Biochemist: What is the target, and where does the binder sit?

Structural biologist: It is methionine–tRNA ligase, possibly just one domain of it. The binder, an antibody Fv, covers a patch of strands and loops where hydrophobic side chains lie among charged ones. All structures here are computed models, and all binding outcomes are predictions drawn from them, not measurements.

Biochemist: The target sequence is: MMDNITFEDFQKMDLRVAEIISCEDVEGADKLYKLTIDVGEVRTIVAGIKQFYKKEALVGKKIVVVANLEPRKIRGIMSHGMLLAASNDSHTSVVLLTLDKDIASGSRIS

The starting antibody is: VH: EVQLQQSGPELVKPGASVKMSCKASGYTFTDLDMHWVKQKPGQGLEWIGYIDPRNGNTKYNEKFKGKATLTSDKSSSTAYMELSSLTSEDSAVYYCARGNSFDYWGQGTLVTVSA VL: DIVMTQSPATLSVTPGDRVSLSCRASQSIKVLVHWYRQKSHESPRLLIKYMQIRHSGIPSRFSGSGSGSDFTLSINSVEPEDVGVYYCQNVVSIPHTFGSGTKLEIK

Predicted starting complex, target first:
Amino acid sequence: MMDNITFEDFQKMDLRVAEIISCEDVEGADKLYKLTIDVGEVRTIVAGIKQFYKKEALVGKKIVVVANLEPRKIRGIMSHGMLLAASNDSHTSVVLLTLDKDIASGSRIS
Amino acid sequence: EVQLQQSGPELVKPGASVKMSCKASGYTFTDLDMHWVKQKPGQGLEWIGYIDPRNGNTKYNEKFKGKATLTSDKSSSTAYMELSSLTSEDSAVYYCARGNSFDYWGQGTLVTVSA
Amino acid sequence: DIVMTQSPATLSVTPGDRVSLSCRASQSIKVLVHWYRQKSHESPRLLIKYMQIRHSGIPSRFSGSGSGSDFTLSINSVEPEDVGVYYCQNVVSIPHTFGSGTKLEIK
């Protein structure tokens, strides 16, 4: 088990509802999608979920994103945030976090 | 339920100013930008600009710079638009609409500029 | 500014018809287009966002498609309640310009 964090530390994360508006393959990468998302603004993230989701299952799906993660360049693409998913220990199953009821893209999660 | 409740109709004289409001409820006001749109009678839609209620930052259609001023008040969850130096060309219905998806619109504020 | 060109200006149809409304952007906007219906004396209502995503509560007879600068709103069986003016909108860059609209009428 990892150490406790303070509530103040948890509040540093800007967790948001995002909606996937398009999904593209990443050239030369068999595990990555380039996702265009609406997180209250339109931006790009890169996610390692290609082996678990087809593109048509992703467009329109609402997901949970860490919106204030430091941008990273992944396979030549600037990724501005990170989606959250649950996985088993063997990484043979990766399941996206989603919303139980409809709510606006860009809504804060706390 | 999400609502955008706009202020009532305005009848104003040329050269005056008018300030209208858009009160948001049913969601966190500071989570989403507020956009404003103009529609002259029997005509199409023109995007005016938006305000980010977190920090007060604004962006305007160049056509409306100097005409429209967007502000907001976090404590009342209300966005405002002021139109200055009114002319007959400003007679229109003005809508507020929320977020990048424009998923909810206010009912509109009718402004009539009449001598 | 991105110009959004809609055609036709007016479309007269019979209930049950399949119809397609065209919207062309003056440059590629990828999928960053919204579609609205405005009934008489009402605010615009979002139908389709980001080219192909149907907004919550919008009937399945509405769908959107496109190819970066050419976009189509389809109604596969028009109902009398679909009367109104349909607008497309660029949401890629400011100003977020609208098309001039297509008026849908019932014969």
């Amino acid at each position: 088990m990892m150490d406790n964090i303070t509530f103040e530390d948890f509040q540093k994360m800007d967790l948001r509802v995002a909606e996937i508006i398009s999904c593209e393959d990443v050239e030369g990468a068999d595990k990555l999608y380039k996702l265009t998302i609406d997180v209250g603004e339109v931006r790009t993230i890169v996610a390692g979920i290609k082996q678990f989701y087809k593109k048509e299952a992703l467009v329109g799906k609402k997901i949970v994103v860490v919106a204030n993660l430091e941008p990273r360049k992944i396979r030549g693409i600037m990724s501005h945030g990170m989606l959250l998913a649950a996985s088993n220990d063997s990484h043979t199953s990766v399941v996206l976090l989603t919303l139980d009821k409809d709510i606006a893209s860009g809504s804060r999660i706390s | 339920e999400v609502q955008l409740q706009q202020s009532g109709p305005e009848l104003v004289k040329p050269g005056a100013s008018v300030k209208m409001s858009c009160k948001a409820s049913g969601y966190t006001f500071t989570d989403l930008d507020m956009h404003w749109v103009k529609q002259k009678p029997g005509q199409g839609l023109e995007w005016i600009g938006y305000i980010d209620p977190r920090n007060g930052n604004t962006k305007y259609n160049e056509k409306f710079k100097g005409k429209a001023t967007l502000t907001s008040d976090k404590s009342s969850s209300t966005a405002y638009m002021e139109l200055s130096s009114l002319t007959s060309e400003d007679s229109a219905v003005y809508y507020c609409a929320r977020g990048n998806s424009f998923d909810y619109w206010g009912q509109g504020t009718l402004v009539t500029v009449s001598a | 500014d991105i110009v959004m060109t809609q055609s036709p200006a007016t479309l007269s149809v019979t209930p049950g018809d399949r119809v397609s409304l065209s919207c062309r952007a003056s440059q590629s906007i990828k999928v960053l287009v919204h579609w609205y219906r405005q009934k008489s004396h009402e605010s615009p209502r979002l139908l389709i966002k980001y080219m192909q995503i149907r907004h919550s509560g919008i009937p399945s007879r509405f769908s959107g498609s496109g190819s970066g600068s050419d976009f189509t709103l389809s109604i596969n069986s028009v109902e009398p309640e679909d009367v109104g003016v349909y607008y497309c909108q660029n949401v890629v860059s400011i100003p977020h310009t609208f098309g001039s609209g297509t008026k849908l009428e019932i014969k």

Numbering runs sequentially along each chain, with HC for heavy and LC for light. What touches what?

Structural biologist: In CDR-L2, LC Tyr50 lies against target Ile21, Asp38 and Val42 and hydrogen-bonds to that aspartate. LC Ile53 rests on target Glu19, Ile21, Val59 and Gly60. Salt bridges join LC Lys49 to target Glu19, and HC Asp31 to target Arg16.

Biochemist: Does LC isoleucine 53 to leucine cost us any binding?

Structural biologist: No cost; predicted binding holds. Leucine, similarly sized and hydrophobic, covers the same target residues, though neighbouring LC Gln52 loses touch with target Val59. The starting design remains the current lead.

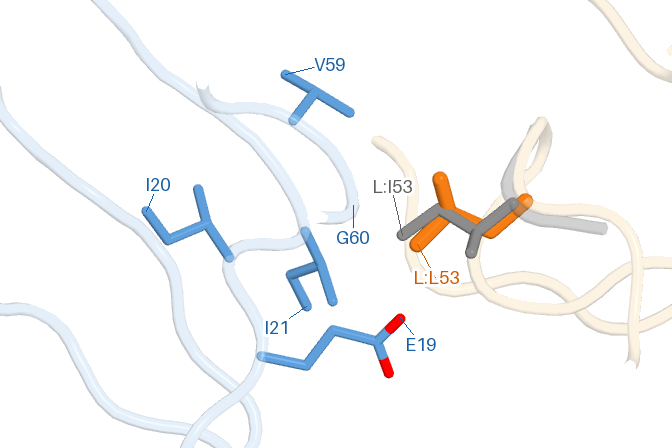
LC isoleucine 53 to leucine, with the old side chain gray, the new one orange, and target residues including Glu19, Ile21 and Val59 blue. Each close-up shows one of several predicted models, with close polar atoms joined by dashes; the description keeps to bonds found in a majority of the models.

Biochemist: So if I introduce LC tyrosine 50 to methionine and LC isoleucine 53 to tyrosine, does binding go down?

Structural biologist: Yes, it is predicted to drop sharply. Both original residues lean on target Ile21, but the variant cannot be placed reliably, so its contacts are unknown. Neither swap can be blamed alone, and neither is kept.

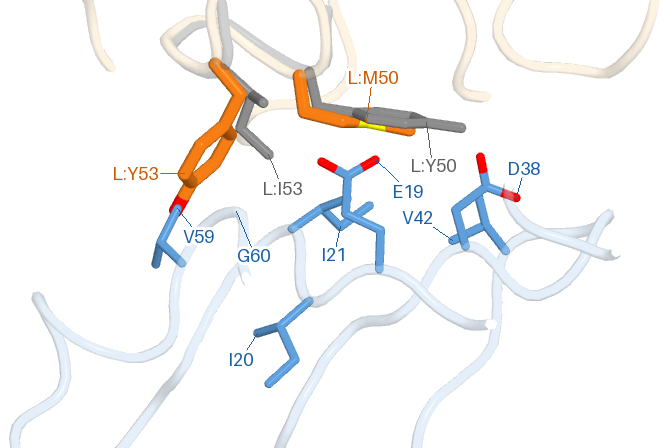
LC tyrosine 50 to methionine and isoleucine 53 to tyrosine, overlaid on the earlier pose beside target Ile21, Asp38 and Val59.

Biochemist: What is the prediction for complex formation with LC tyrosine 50 to arginine plus LC isoleucine 53 to leucine?

Structural biologist: It is predicted to be strongly disfavoured, so the current lead stands. No dependable binding arrangement emerges. Since leucine alone is tolerated, arginine is the likely cause: its charge might suit target Asp38, but it probably cannot replace the ring against target Ile21 and Val42.

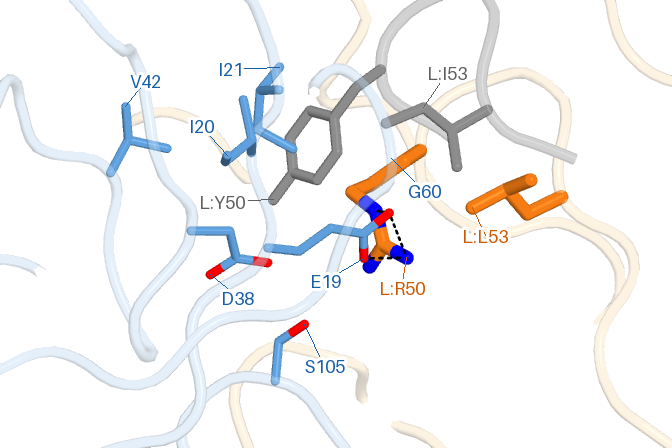
LC tyrosine 50 to arginine and isoleucine 53 to leucine, near target Glu19, Ile21, Asp38 and Val42.

Biochemist: Does HC asparagine 100 to threonine cost us anything?

Structural biologist: No, it gains predicted binding and becomes the current lead. This CDR-H3 asparagine only grazes target Asp38, Gly40 and Val42; threonine does likewise and also brushes target Glu41. Its compact, branched shape may fit better, but such light contacts don't establish why.

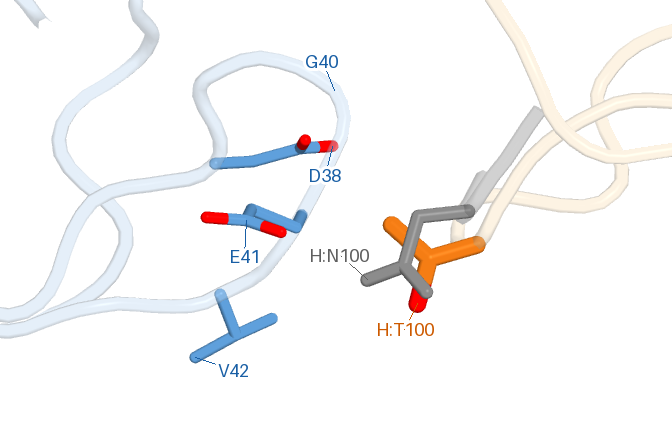
HC asparagine 100 to threonine, beside target Asp38, Gly40, Glu41 and Val42.

Biochemist: If I then introduce HC threonine 100 to glutamine and LC glutamine 52 to tyrosine, does binding go down?

Structural biologist: Yes, predicted binding falls steeply, and both swaps are discarded. In the current lead, HC Thr100 skims the target around Gly40, and LC Gln52 meets target Val59. The larger replacements may crowd those spots, but the variant's placement is too uncertain to tell.

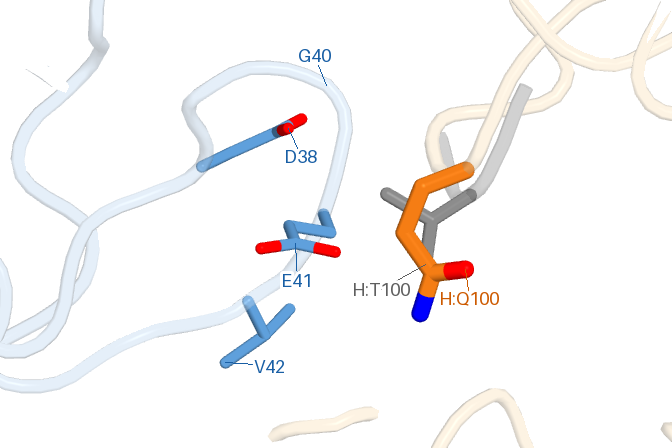
HC threonine 100 to glutamine, beside target Asp38, Gly40, Glu41 and Val42.

Biochemist: Predict how HC glycine 99 to alanine, with LC valine 92 to glutamate, affects complex formation.

Structural biologist: It is predicted to be favoured, and both swaps join the current lead. Neither position touches the target consistently, before or after. Elsewhere, two contacts seen at the start return: LC Leu32 meets target Val42, and HC Arg54 approaches the similarly charged target Arg16. An indirect effect on loop shape is plausible, but I can't credit either swap individually.

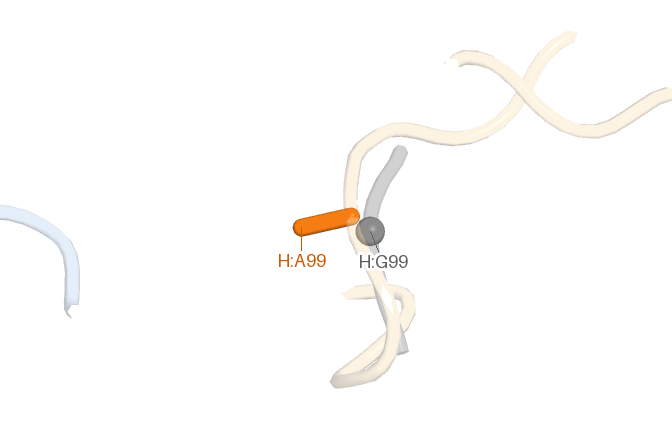
HC glycine 99 to alanine, with no target residue near enough to draw.

Biochemist: Do HC aspartate 31 to tyrosine and HC aspartate 33 to alanine cost us binding?

Structural biologist: No, modelled binding is about the same, and the current lead stays. HC Asp31 gives up its salt bridge to target Arg16 and its hydrogen bond to the target Arg108 backbone. Tyrosine instead lies against target Ser107 and Arg108, perhaps compensating. HC position 33 makes no lasting contact either way, and the two contacts just regained disappear.

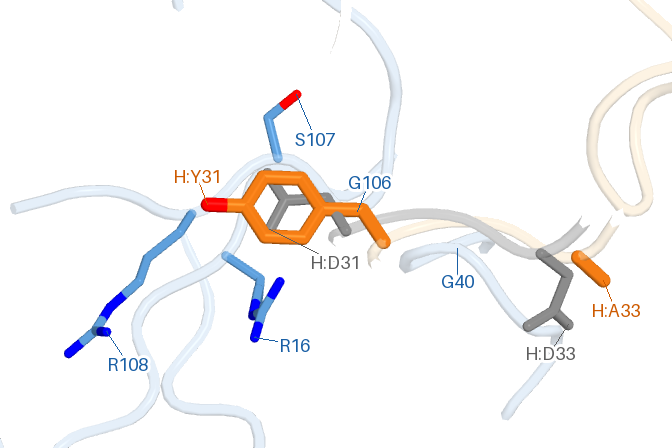
HC aspartate 31 to tyrosine and aspartate 33 to alanine, with target Arg16, Gly40, Ser107 and Arg108.

Biochemist: So if I introduce LC isoleucine 53 to serine, does binding go down?

Structural biologist: Yes, the predicted drop is large, so isoleucine stays. Small, polar serine only grazes target Glu19, giving up the packing on target Ile21, Val59 and Gly60, and LC Gln52 also leaves that valine. HC Thr100 gains a hydrogen bond to the target Gly40 backbone and LC Leu32 reaches target Ile21, but these don't compensate. Given that leucine is tolerated, this spot seems to need hydrophobic bulk.

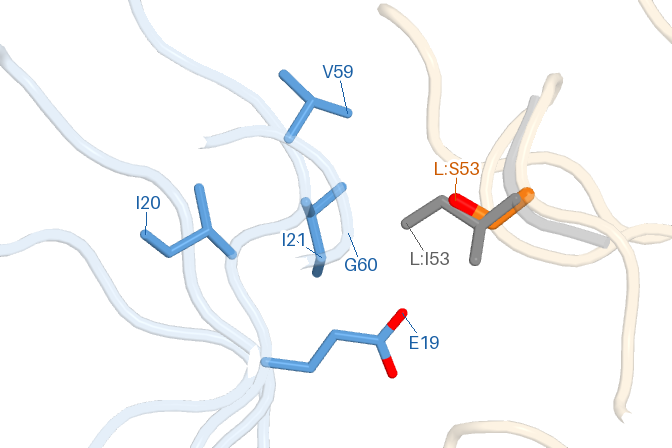
LC isoleucine 53 to serine, beside target Glu19, Ile21, Val59 and Gly60.

Biochemist: What should HC aspartate 33 to lysine do to complex formation?

Structural biologist: The prediction favours it, making this variant the current lead. Where aspartate has no consistent contact, lysine just reaches target Gly40 and Glu41. A positive charge probably suits that acidic loop better. HC Thr100 also gains a hydrogen bond to the target Gly40 backbone, while LC Tyr50 loses contact with target Val42.

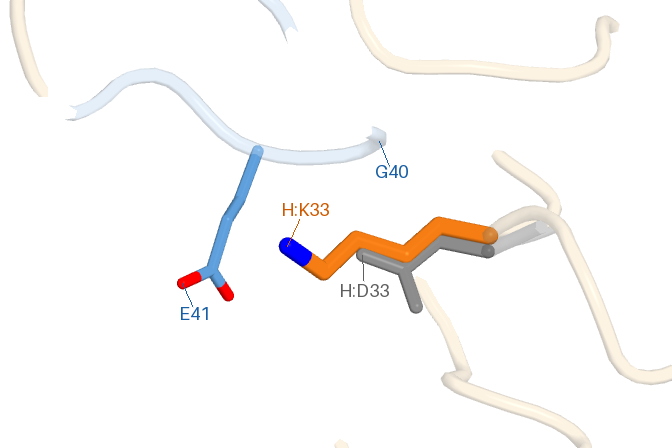
HC aspartate 33 to lysine, near target Gly40 and Glu41.

Biochemist: Does HC threonine 100 to tyrosine cost us anything?

Structural biologist: Yes, predicted binding weakens, so threonine is kept. Tyrosine rests against target Val42 but forfeits the hydrogen bond to the target Gly40 backbone. HC Lys33 now bonds to that backbone instead, apparently without making up the difference. A compact side chain may simply fit better here.

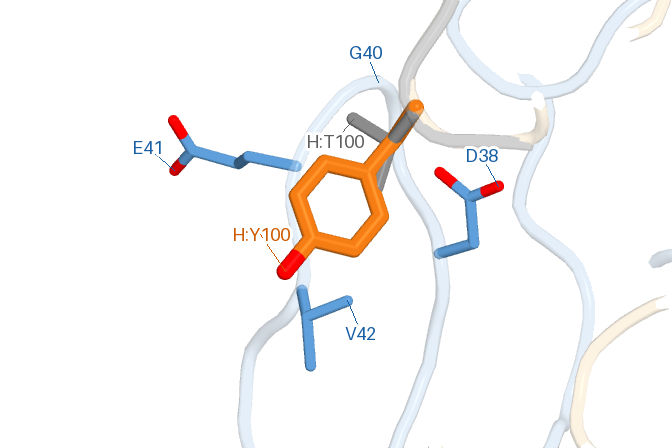
HC threonine 100 to tyrosine, beside target Asp38, Gly40, Glu41 and Val42.

Biochemist: If I introduce LC tyrosine 50 to lysine, does binding go down?

Structural biologist: Yes, it is expected to fall heavily, and the swap is dropped. The variant has no trustworthy placement. As with arginine, a positive charge seems a poor substitute for a ring that covers target Ile21 while hydrogen-bonding to target Asp38.

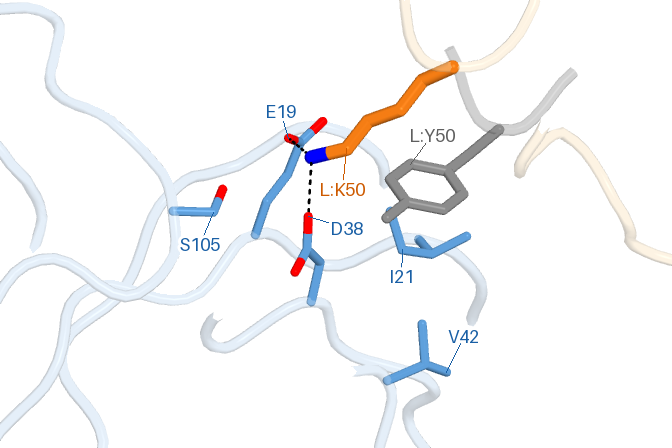
LC tyrosine 50 to lysine, near target Ile21, Asp38 and Val42.

Biochemist: Predict complex formation for LC lysine 49 to arginine with LC tyrosine 50 to asparagine.

Structural biologist: It is predicted to be disfavoured, leaving the current lead unchanged. LC Arg49, in the framework, keeps the salt bridge to target Glu19 and adds packing there, still near the positive target Lys62. LC Asn50 touches target Ile21 but loses both packing and hydrogen bonding with target Asp38, although HC Thr100 now leans on that aspartate. Asparagine's shorter reach may explain the loss, but the swaps aren't separated.

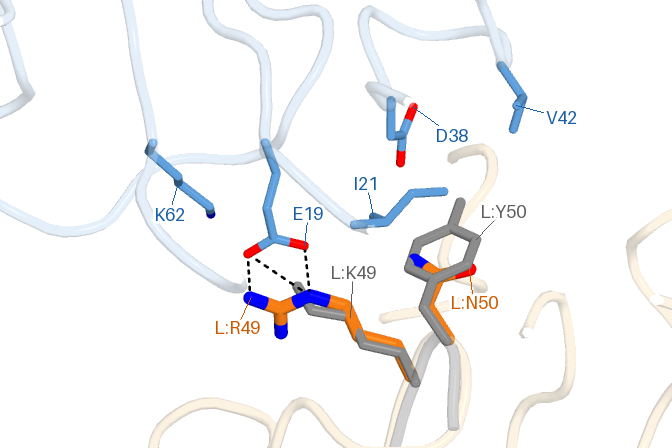
LC lysine 49 to arginine and tyrosine 50 to asparagine, with target Glu19, Ile21, Asp38 and Lys62.

Biochemist: Is there a binding cost to LC tyrosine 50 to valine?

Structural biologist: Yes, a large predicted one, so tyrosine stays. The models give no clear position for this variant. Valine is hydrophobic, but short and without a hydroxyl, so it presumably cannot span target Ile21 and Asp38 as tyrosine does.

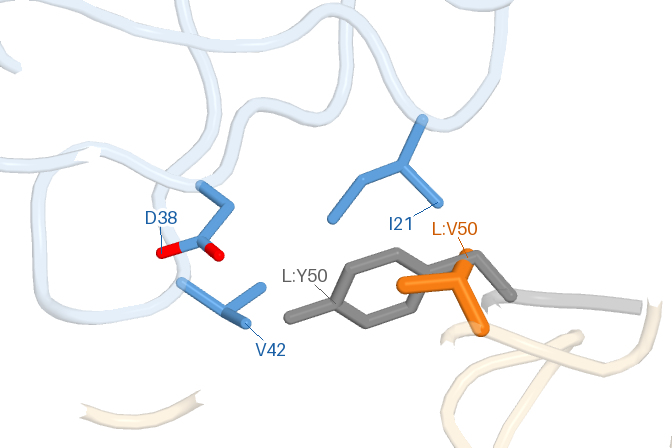
LC tyrosine 50 to valine, near target Ile21, Asp38 and Val42.

Biochemist: So if I introduce LC serine 56 to glutamate, does binding go down?

Structural biologist: No, it is predicted to hold steady, and the current lead remains. Serine's hydrogen bond to target Asp102 gives way to packing against it, with the two negative charges close together. The packing may offset the penalty, or this contact may matter little.

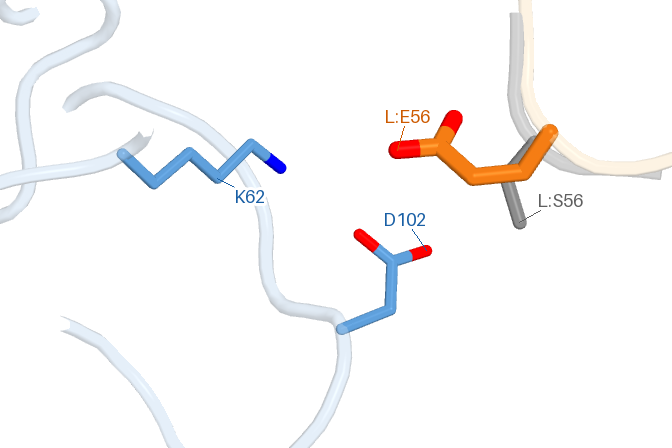
LC serine 56 to glutamate, near target Lys62 and Asp102.

Biochemist: How should LC valine 31 to glutamate affect complex formation?

Structural biologist: It is predicted to leave it essentially unaffected, so the swap isn't adopted. Valine brushes target Ile21 and Ser22, whereas glutamate lies against that serine and hydrogen-bonds to it. LC Leu32 gains contact with target Ile21 as LC Ile53 loses it. The new bond may only repay the cost of stripping water from glutamate.

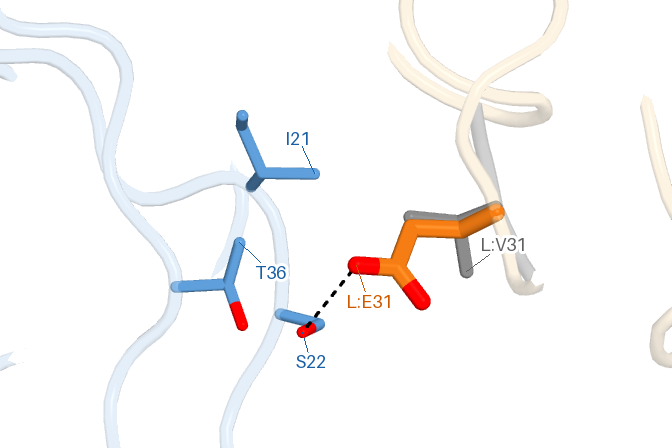
LC valine 31 to glutamate, near target Ile21, Ser22 and Thr36.

Biochemist: Which design comes out best overall?

Structural biologist: The one carrying HC Lys33, HC Ala99, HC Thr100 and LC Glu92, which is predicted to bind far better than the start, with a confidently modelled interface. Its sequence is: VH: EVQLQQSGPELVKPGASVKMSCKASGYTFTDLKMHWVKQKPGQGLEWIGYIDPRNGNTKYNEKFKGKATLTSDKSSSTAYMELSSLTSEDSAVYYCARATSFDYWGQGTLVTVSA VL: DIVMTQSPATLSVTPGDRVSLSCRASQSIKVLVHWYRQKSHESPRLLIKYMQIRHSGIPSRFSGSGSGSDFTLSINSVEPEDVGVYYCQNVESIPHTFGSGTKLEIK

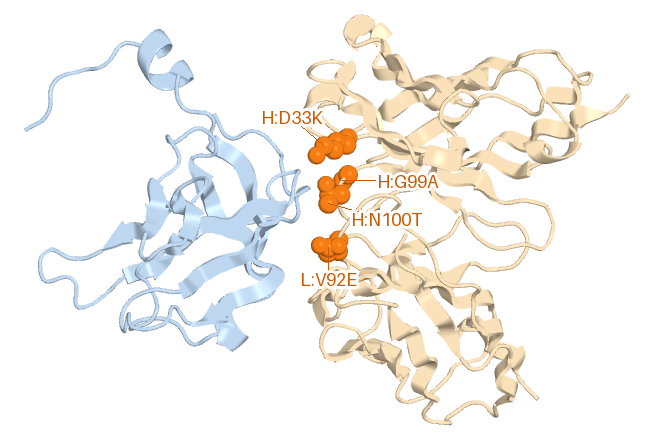
The whole final complex, with the target pale blue, the binder pale orange and side chains that differ from the start as orange spheres.

Biochemist: What does this target want from a binder?

Structural biologist: The predictions favour an interface carried by CDR-L2: tyrosine at LC 50, covering target Ile21 and hydrogen-bonding to target Asp38, and isoleucine or leucine at LC 53, over target Ile21 and Val59. Beside them, a positive residue at LC 49 pairs with target Glu19, though its necessity is untested.

Around target Gly40 and Glu41, they favour compact, hydrogen-bonding threonine at HC 100 and positive lysine at HC 33. HC Ala99 and LC Glu92 help when introduced together, probably indirectly. LC 31 and LC 56 look tolerant, as does HC 31 in its one paired variant.

They argue against replacing LC Tyr50 with a positive or short side chain, making LC 53 small and polar, or putting a bulky ring at HC 100.